Interviewer: What is the target, and where does the binder sit?

Designer: It is a Tse2 ADP-ribosyltransferase toxin domain-containing protein from Cyanophyceae. The binder, a nanobody, covers loops near the start and middle of the target's chain and an adjoining patch of strands. All structures and outcomes here are computed predictions, not measurements.

Interviewer: The target sequence is: MEPKESVNGLKQVVLSTTLYTFGNKQSPRTPRQGKDIAVENNQVQPTQPPTGASTFADIDSAPLTGHYHRLEKNTLLPEGLDVIADGRDVGGPHSPTHHTIYPNRKMLFTEFVDKFLNSGWVYVGKKELK

The starting nanobody is: AVQLQASGGGFVQPGGSLRLSCAASGFTFDIIMMGWFRQAPGKEREFVSAIQWDGGITYYADSVKGRFTISRDNSKNTVYLQMNSLRAEDTATYYCAAVKTVPGATARGFDYWGQGTQVTVSS

Predicted structure:
Amino acid sequence: MEPKESVNGLKQVVLSTTLYTFGNKQSPRTPRQGKDIAVENNQVQPTQPPTGASTFADIDSAPLTGHYHRLEKNTLLPEGLDVIADGRDVGGPHSPTHHTIYPNRKMLFTEFVDKFLNSGWVYVGKKELK
Amino acid sequence: AVQLQASGGGFVQPGGSLRLSCAASGFTFDIIMMGWFRQAPGKEREFVSAIQWDGGITYYADSVKGRFTISRDNSKNTVYLQMNSLRAEDTATYYCAAVKTVPGATARGFDYWGQGTQVTVSS
């Protein structure tokens, strides 16, 4: 018997891998309207392919430097957030180990940002130029 | 397969307490999280609380923080939801749910659900 599912608007997921994202010492970077995710009538929604906040499973594979934060494996993401591995290492269009954290339903942009920033990120340090 | 059995619901007056239990049986060793959701008549099912299977990190919906406590008995594959200071708004069917690991997955949802147990808070 397959698991019962599909609770409208209530899908909630647990990370299978630790993820890293860039920002400043205080917090991850806020996803940008029109650059990271499209906003219409103050709302965001799922797209194909998904768009949202950029993260990496391996900080050294990221094409960025600066302050970064960690979200631990087995963390429960806030309701309404999902994640997809979309780096070139798995056939996606982004840098190796890239993951997009994205809204899995329509919500206010400010709600998406609040959920992303409050997912449990812990400051790690600063990635330097080589 | 994993089976989840929720119990402990009932009638209670506002301000009262109940303790829900959810026992997991069958193929349980790859469970990584268990939790509770609830659904009131005419409303969508909503998240209540969850606990990591290992490590014990807990999560709560804002509406229940400070009133509900989730816990786990390591020896019995069972999670508990202690519900204190109950309010009429807590009236719902409460469902236990679980997340299991899947090799190669980026993330997993609550794909395993028990039957509900009814909680009714009324004068």

How do they meet?

Designer: Numbering runs sequentially along each chain, with no antibody scheme. The binder's CDR3 lies along target V13 to S16 and reaches V83 and I84. CDR1 and CDR2 cover target V14, N74 and L76, and the framework adds further contacts.

Interviewer: Does the binder mutation G109R give tighter binding than the starting design?

Designer: Yes, binding is predicted to be tighter. The CDR3 glycine only grazes target Q12 and V13, whereas arginine rests against V13 and forms a salt bridge with target D82. The pose also shifts: binder T106 and A107 gain hydrogen bonds to target S16, and binder F110 loses its packing against target L76. Pairing with the acid probably helps. This becomes the running best.

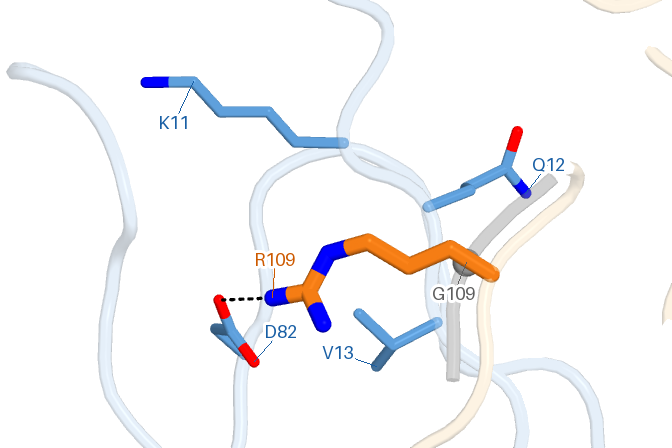
G109R beside target Q12, V13 and D82, with the old side chain gray, the new one orange and target residues blue. Each close-up shows one of several predicted models, with close polar atoms joined by dashes; the text goes by what most predictions agree on, which may be fewer bonds.

Interviewer: How do M33T and Y59L together affect the favourability of binding?

Designer: It goes down sharply in the prediction. Binder M33, in CDR1, lies against target V14 and L76, while Y59, in CDR2, contacts L76 and hydrogen bonds to its backbone. The variant has no reliable placement, so its contacts are unknown, and neither mutation can be blamed alone.

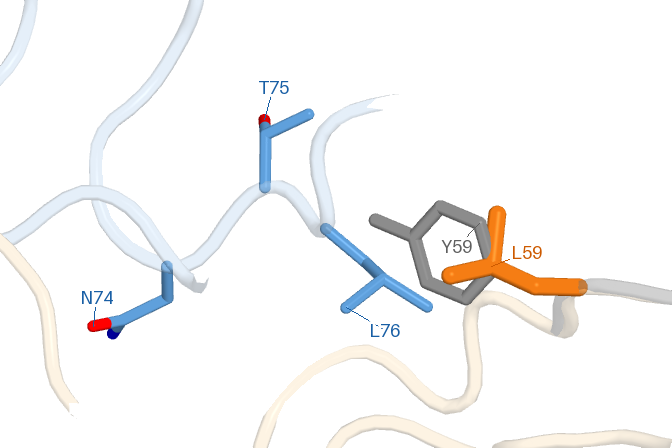
Y59L superimposed on the earlier design's pose, near target N74, T75 and L76.

Interviewer: After T106V, does binding go down?

Designer: No, it is expected to stay about level. Both residues at this CDR3 position form backbone hydrogen bonds with target S16 and sit against target V83, I84 and A85. Their shapes are similar, so the hydroxyl appears dispensable. The running best keeps threonine.

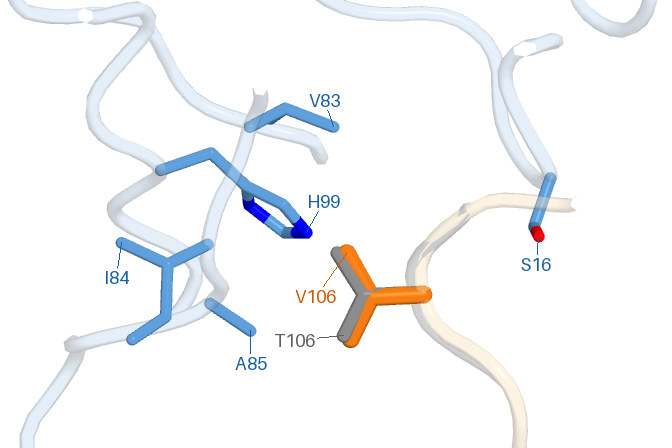
T106V with target S16, V83, I84 and A85.

Interviewer: Could A105Y weaken the interaction?

Designer: Yes, it is predicted to. This CDR3 position keeps its backbone hydrogen bond to target S16, but binder A107 loses its own, and binder T106 comes away from target V83 and I84. The bulky ring may unsettle the neighbouring loop, and alanine stays.

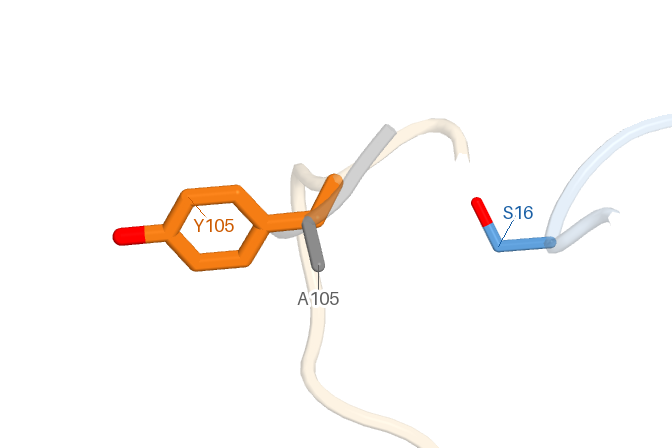
A105Y beside target S16.

Interviewer: Does the design with Y59M and R109K bind more tightly than the running best?

Designer: No, modelled binding is far weaker. Methionine still touches target L76 but lacks tyrosine's hydrogen bond. Lysine still touches target V13 but, despite its charge, makes no salt bridge with D82. Binder Q39 gains a hydrogen bond to target E5, apparently too little to compensate. Either loss could matter, and both mutations are dropped.

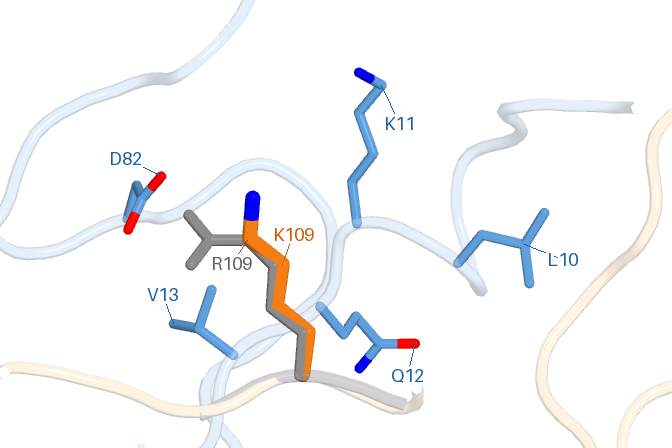
R109K with target Q12, V13 and D82.

Interviewer: What does I32N do to the favourability of binding?

Designer: The computed favourability falls. In the running best, this CDR1 isoleucine only brushes target V14 and N74, and asparagine brushes N74 alone. Binder A107 also loses its hydrogen bond to target S16. Such faint local contacts explain little, so the effect may be indirect.

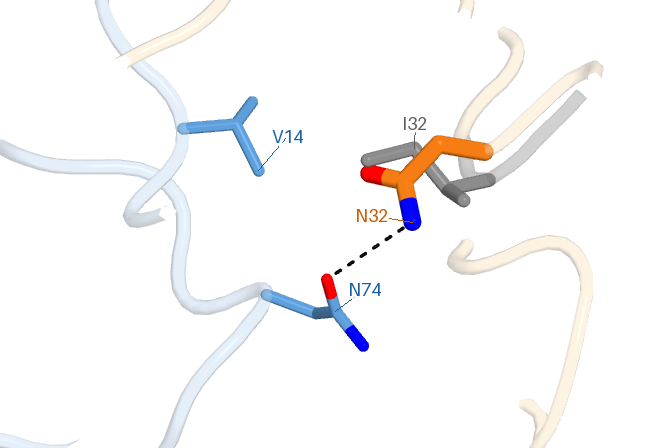
I32N near target V14 and N74.

Interviewer: Does binding drop after M33E?

Designer: Yes, the predicted drop is large. Methionine sits against the hydrophobic target residues V14 and L76, and with glutamate no trustworthy pose emerges. A plausible reason is the cost of taking a charge out of water and placing it against nonpolar side chains.

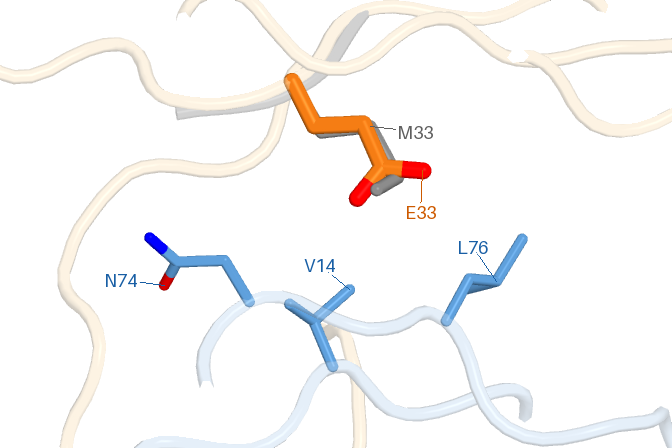
M33E superimposed on the earlier design's pose, near target V14, N74 and L76.

Interviewer: Could Y59R weaken the interaction?

Designer: Yes, weaker binding is expected. Arginine keeps both the packing and the backbone hydrogen bond at target L76, and adds a bond to the backbone of target S119. The contacts don't explain the decline. Perhaps a flexible, charged chain suits this spot less than a rigid ring.

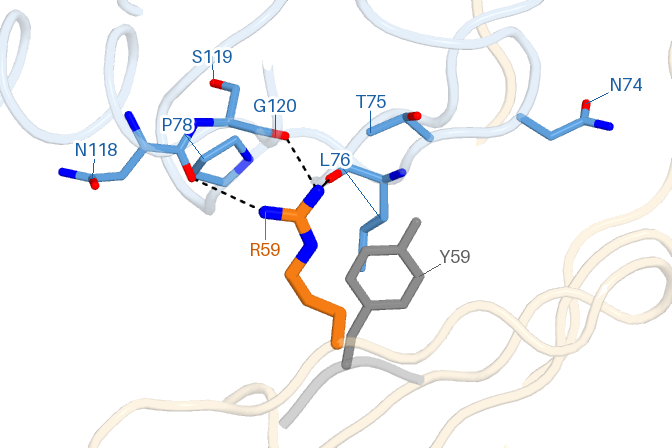
Y59R with target N74, T75, L76 and S119.

Interviewer: Do Y59W and T106Y together give tighter binding?

Designer: No, it is predicted to be weaker. Tryptophan lies against target T75 and L76 but loses the hydrogen bond. Tyrosine at 106 keeps threonine's contacts, although neighbouring A107 loses its packing against target V13. The missing bond or the added bulk could be responsible, and neither mutation is kept.

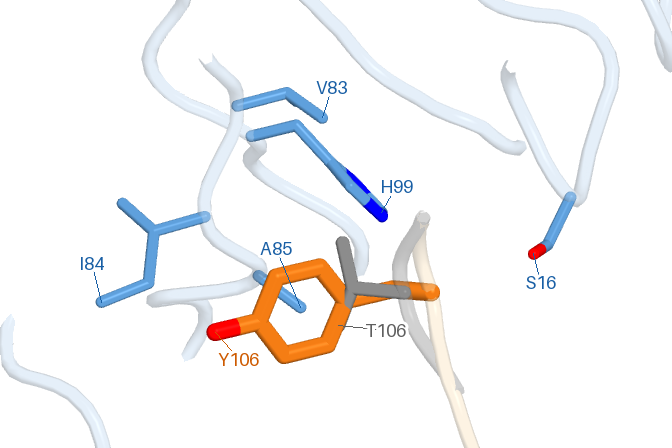
T106Y with target S16, V83, I84 and A85.

Interviewer: How is the favourability of binding affected by T106V with R108N?

Designer: It goes up in the prediction. Valine preserves the contacts at 106. In CDR3, asparagine keeps the backbone pairing with target V14 but gives up arginine's hydrogen bonds to target L15, S16 and N74 and its packing against S16. Binder A107 loses its bond to S16, while framework R45 gains contact with target V7.

These contacts don't readily explain the gain. Since T106V alone changes little, R108N or the combination is the likely cause. Both enter the running best.

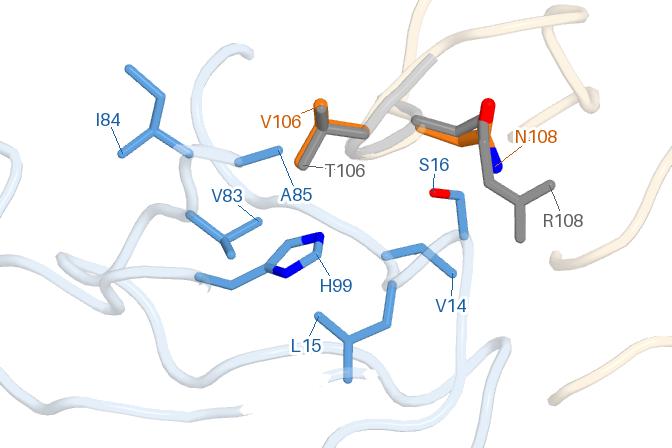
T106V and R108N with target V14, L15, S16 and V83 to A85.

Interviewer: With I32L and V106T, does binding go down?

Designer: Yes, modelled binding declines. Binder I32 now rests against target N74, which leucine hardly reaches, while threonine makes the same contacts as valine. Framework F37 and R45 also lose contact with target G9 and V7, respectively. The two mutations aren't separated here, and the running best stands.

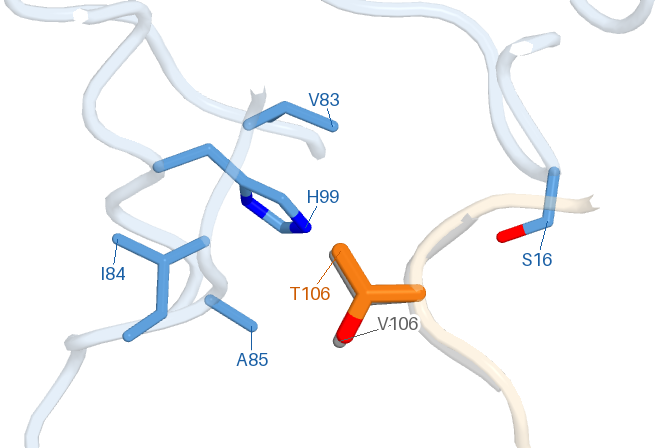
V106T with target S16, V83, I84 and A85.

Interviewer: Could F110P weaken the interaction?

Designer: Yes, it is predicted to weaken it greatly. This CDR3 phenylalanine only skims target G9, L10 and L76. Proline skims target Q12 instead, and binder F37 loses contact with G9. That seems too little for so large an effect. Proline restricts the backbone and removes the aromatic ring, so it may disturb the loop's shape.

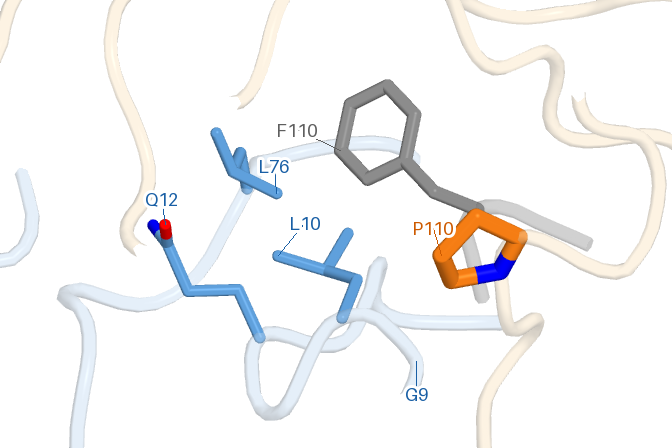
F110P among target G9, L10, Q12 and L76.

Interviewer: Does the M33L design bind more tightly than the running best?

Designer: No, predicted binding is essentially unchanged. Methionine's packing against target V14 and L76 gives way to light contact with those residues and N74. Hydrophobic character may matter more here than an exact fit. Methionine stays.

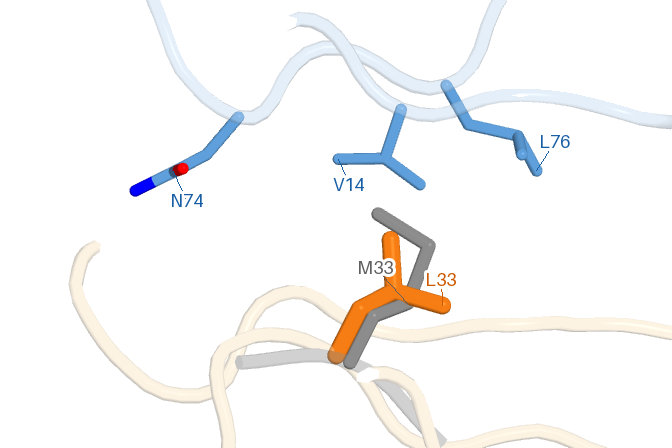
M33L near target V14, N74 and L76.

Interviewer: How does Y59F affect the favourability of binding?

Designer: It is computed to go down. Phenylalanine lies against target T75 and L76, but has no hydroxyl to bond with the L76 backbone. That group is the only chemical difference, which suggests the hydrogen bond contributes. Tyrosine is retained.

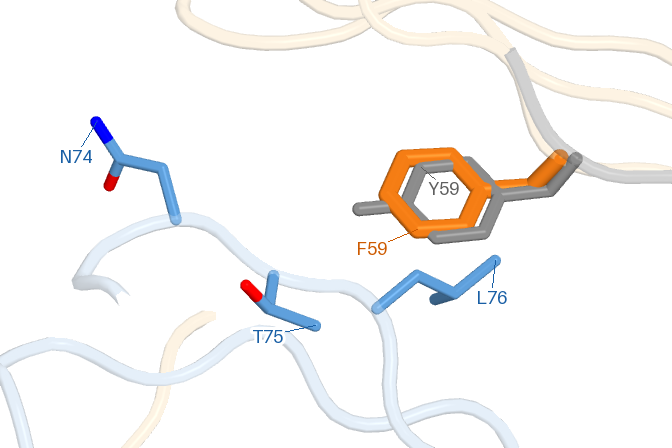
Y59F with target N74, T75 and L76.

Interviewer: After R109S, does binding fall?

Designer: Yes, it is expected to fall. Serine is only in glancing contact with target K11, Q12 and V13, losing arginine's packing against V13 and its salt bridge with D82. Framework contacts with target G9 and L10 also go, although binder I32 gains one with V14. This supports a need for both reach and charge at 109.

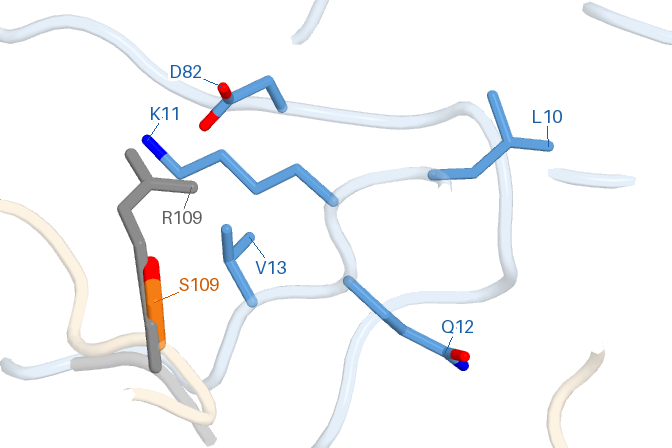
R109S with target K11, Q12, V13 and D82.

Interviewer: Could N108Y weaken the interaction?

Designer: That is unlikely, as it is predicted to strengthen it. Tyrosine keeps the backbone pairing with target V14 and adds packing against V14 and S16, though binder R45 loses contact with target V7. The broad ring probably covers surface that asparagine leaves open. This becomes the running best.

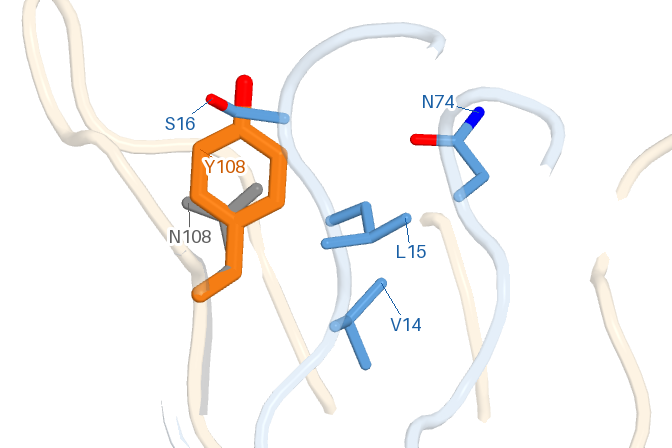
N108Y with target V14, L15, S16 and N74.

Interviewer: Which design is best overall?

Designer: The one carrying T106V, R108Y and G109R relative to the start. It is predicted to bind far better than the starting design, with a confidently modelled interface.

Its sequence is: AVQLQASGGGFVQPGGSLRLSCAASGFTFDIIMMGWFRQAPGKEREFVSAIQWDGGITYYADSVKGRFTISRDNSKNTVYLQMNSLRAEDTATYYCAAVKTVPGAVAYRFDYWGQGTQVTVSS

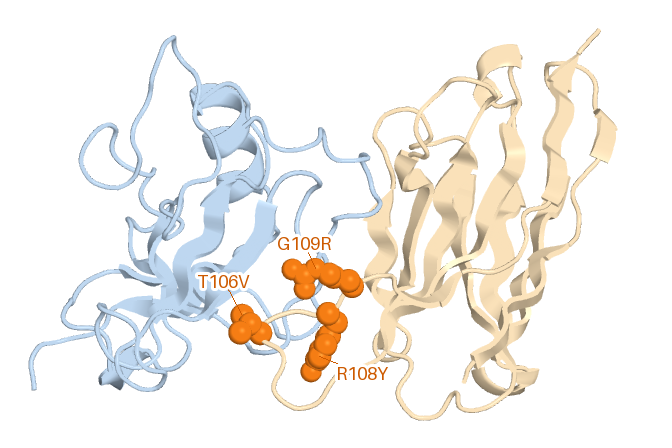
The final complex, with the target pale blue, the binder pale orange and side chains that differ from the start as orange spheres.

Interviewer: What does this target want from a binder?

Designer: The predictions favor a CDR3 whose backbone pairs with target S16 and V14 through binder positions 106 and 108. Valine or threonine at 106 fits against target V83 to A85. Tyrosine does best of the residues tried at 108, and arginine at 109 reaches target D82 while covering V13.

Around target L76, they favor a hydrophobic methionine or leucine at binder 33, and tyrosine at 59, which offers both a ring and a hydrogen bond. They also favor keeping binder I32, A105 and F110. The changes they disfavor include an acid at 33, a bulky ring at 105, a short side chain at 109, proline at 110, and every tested design that replaces Y59.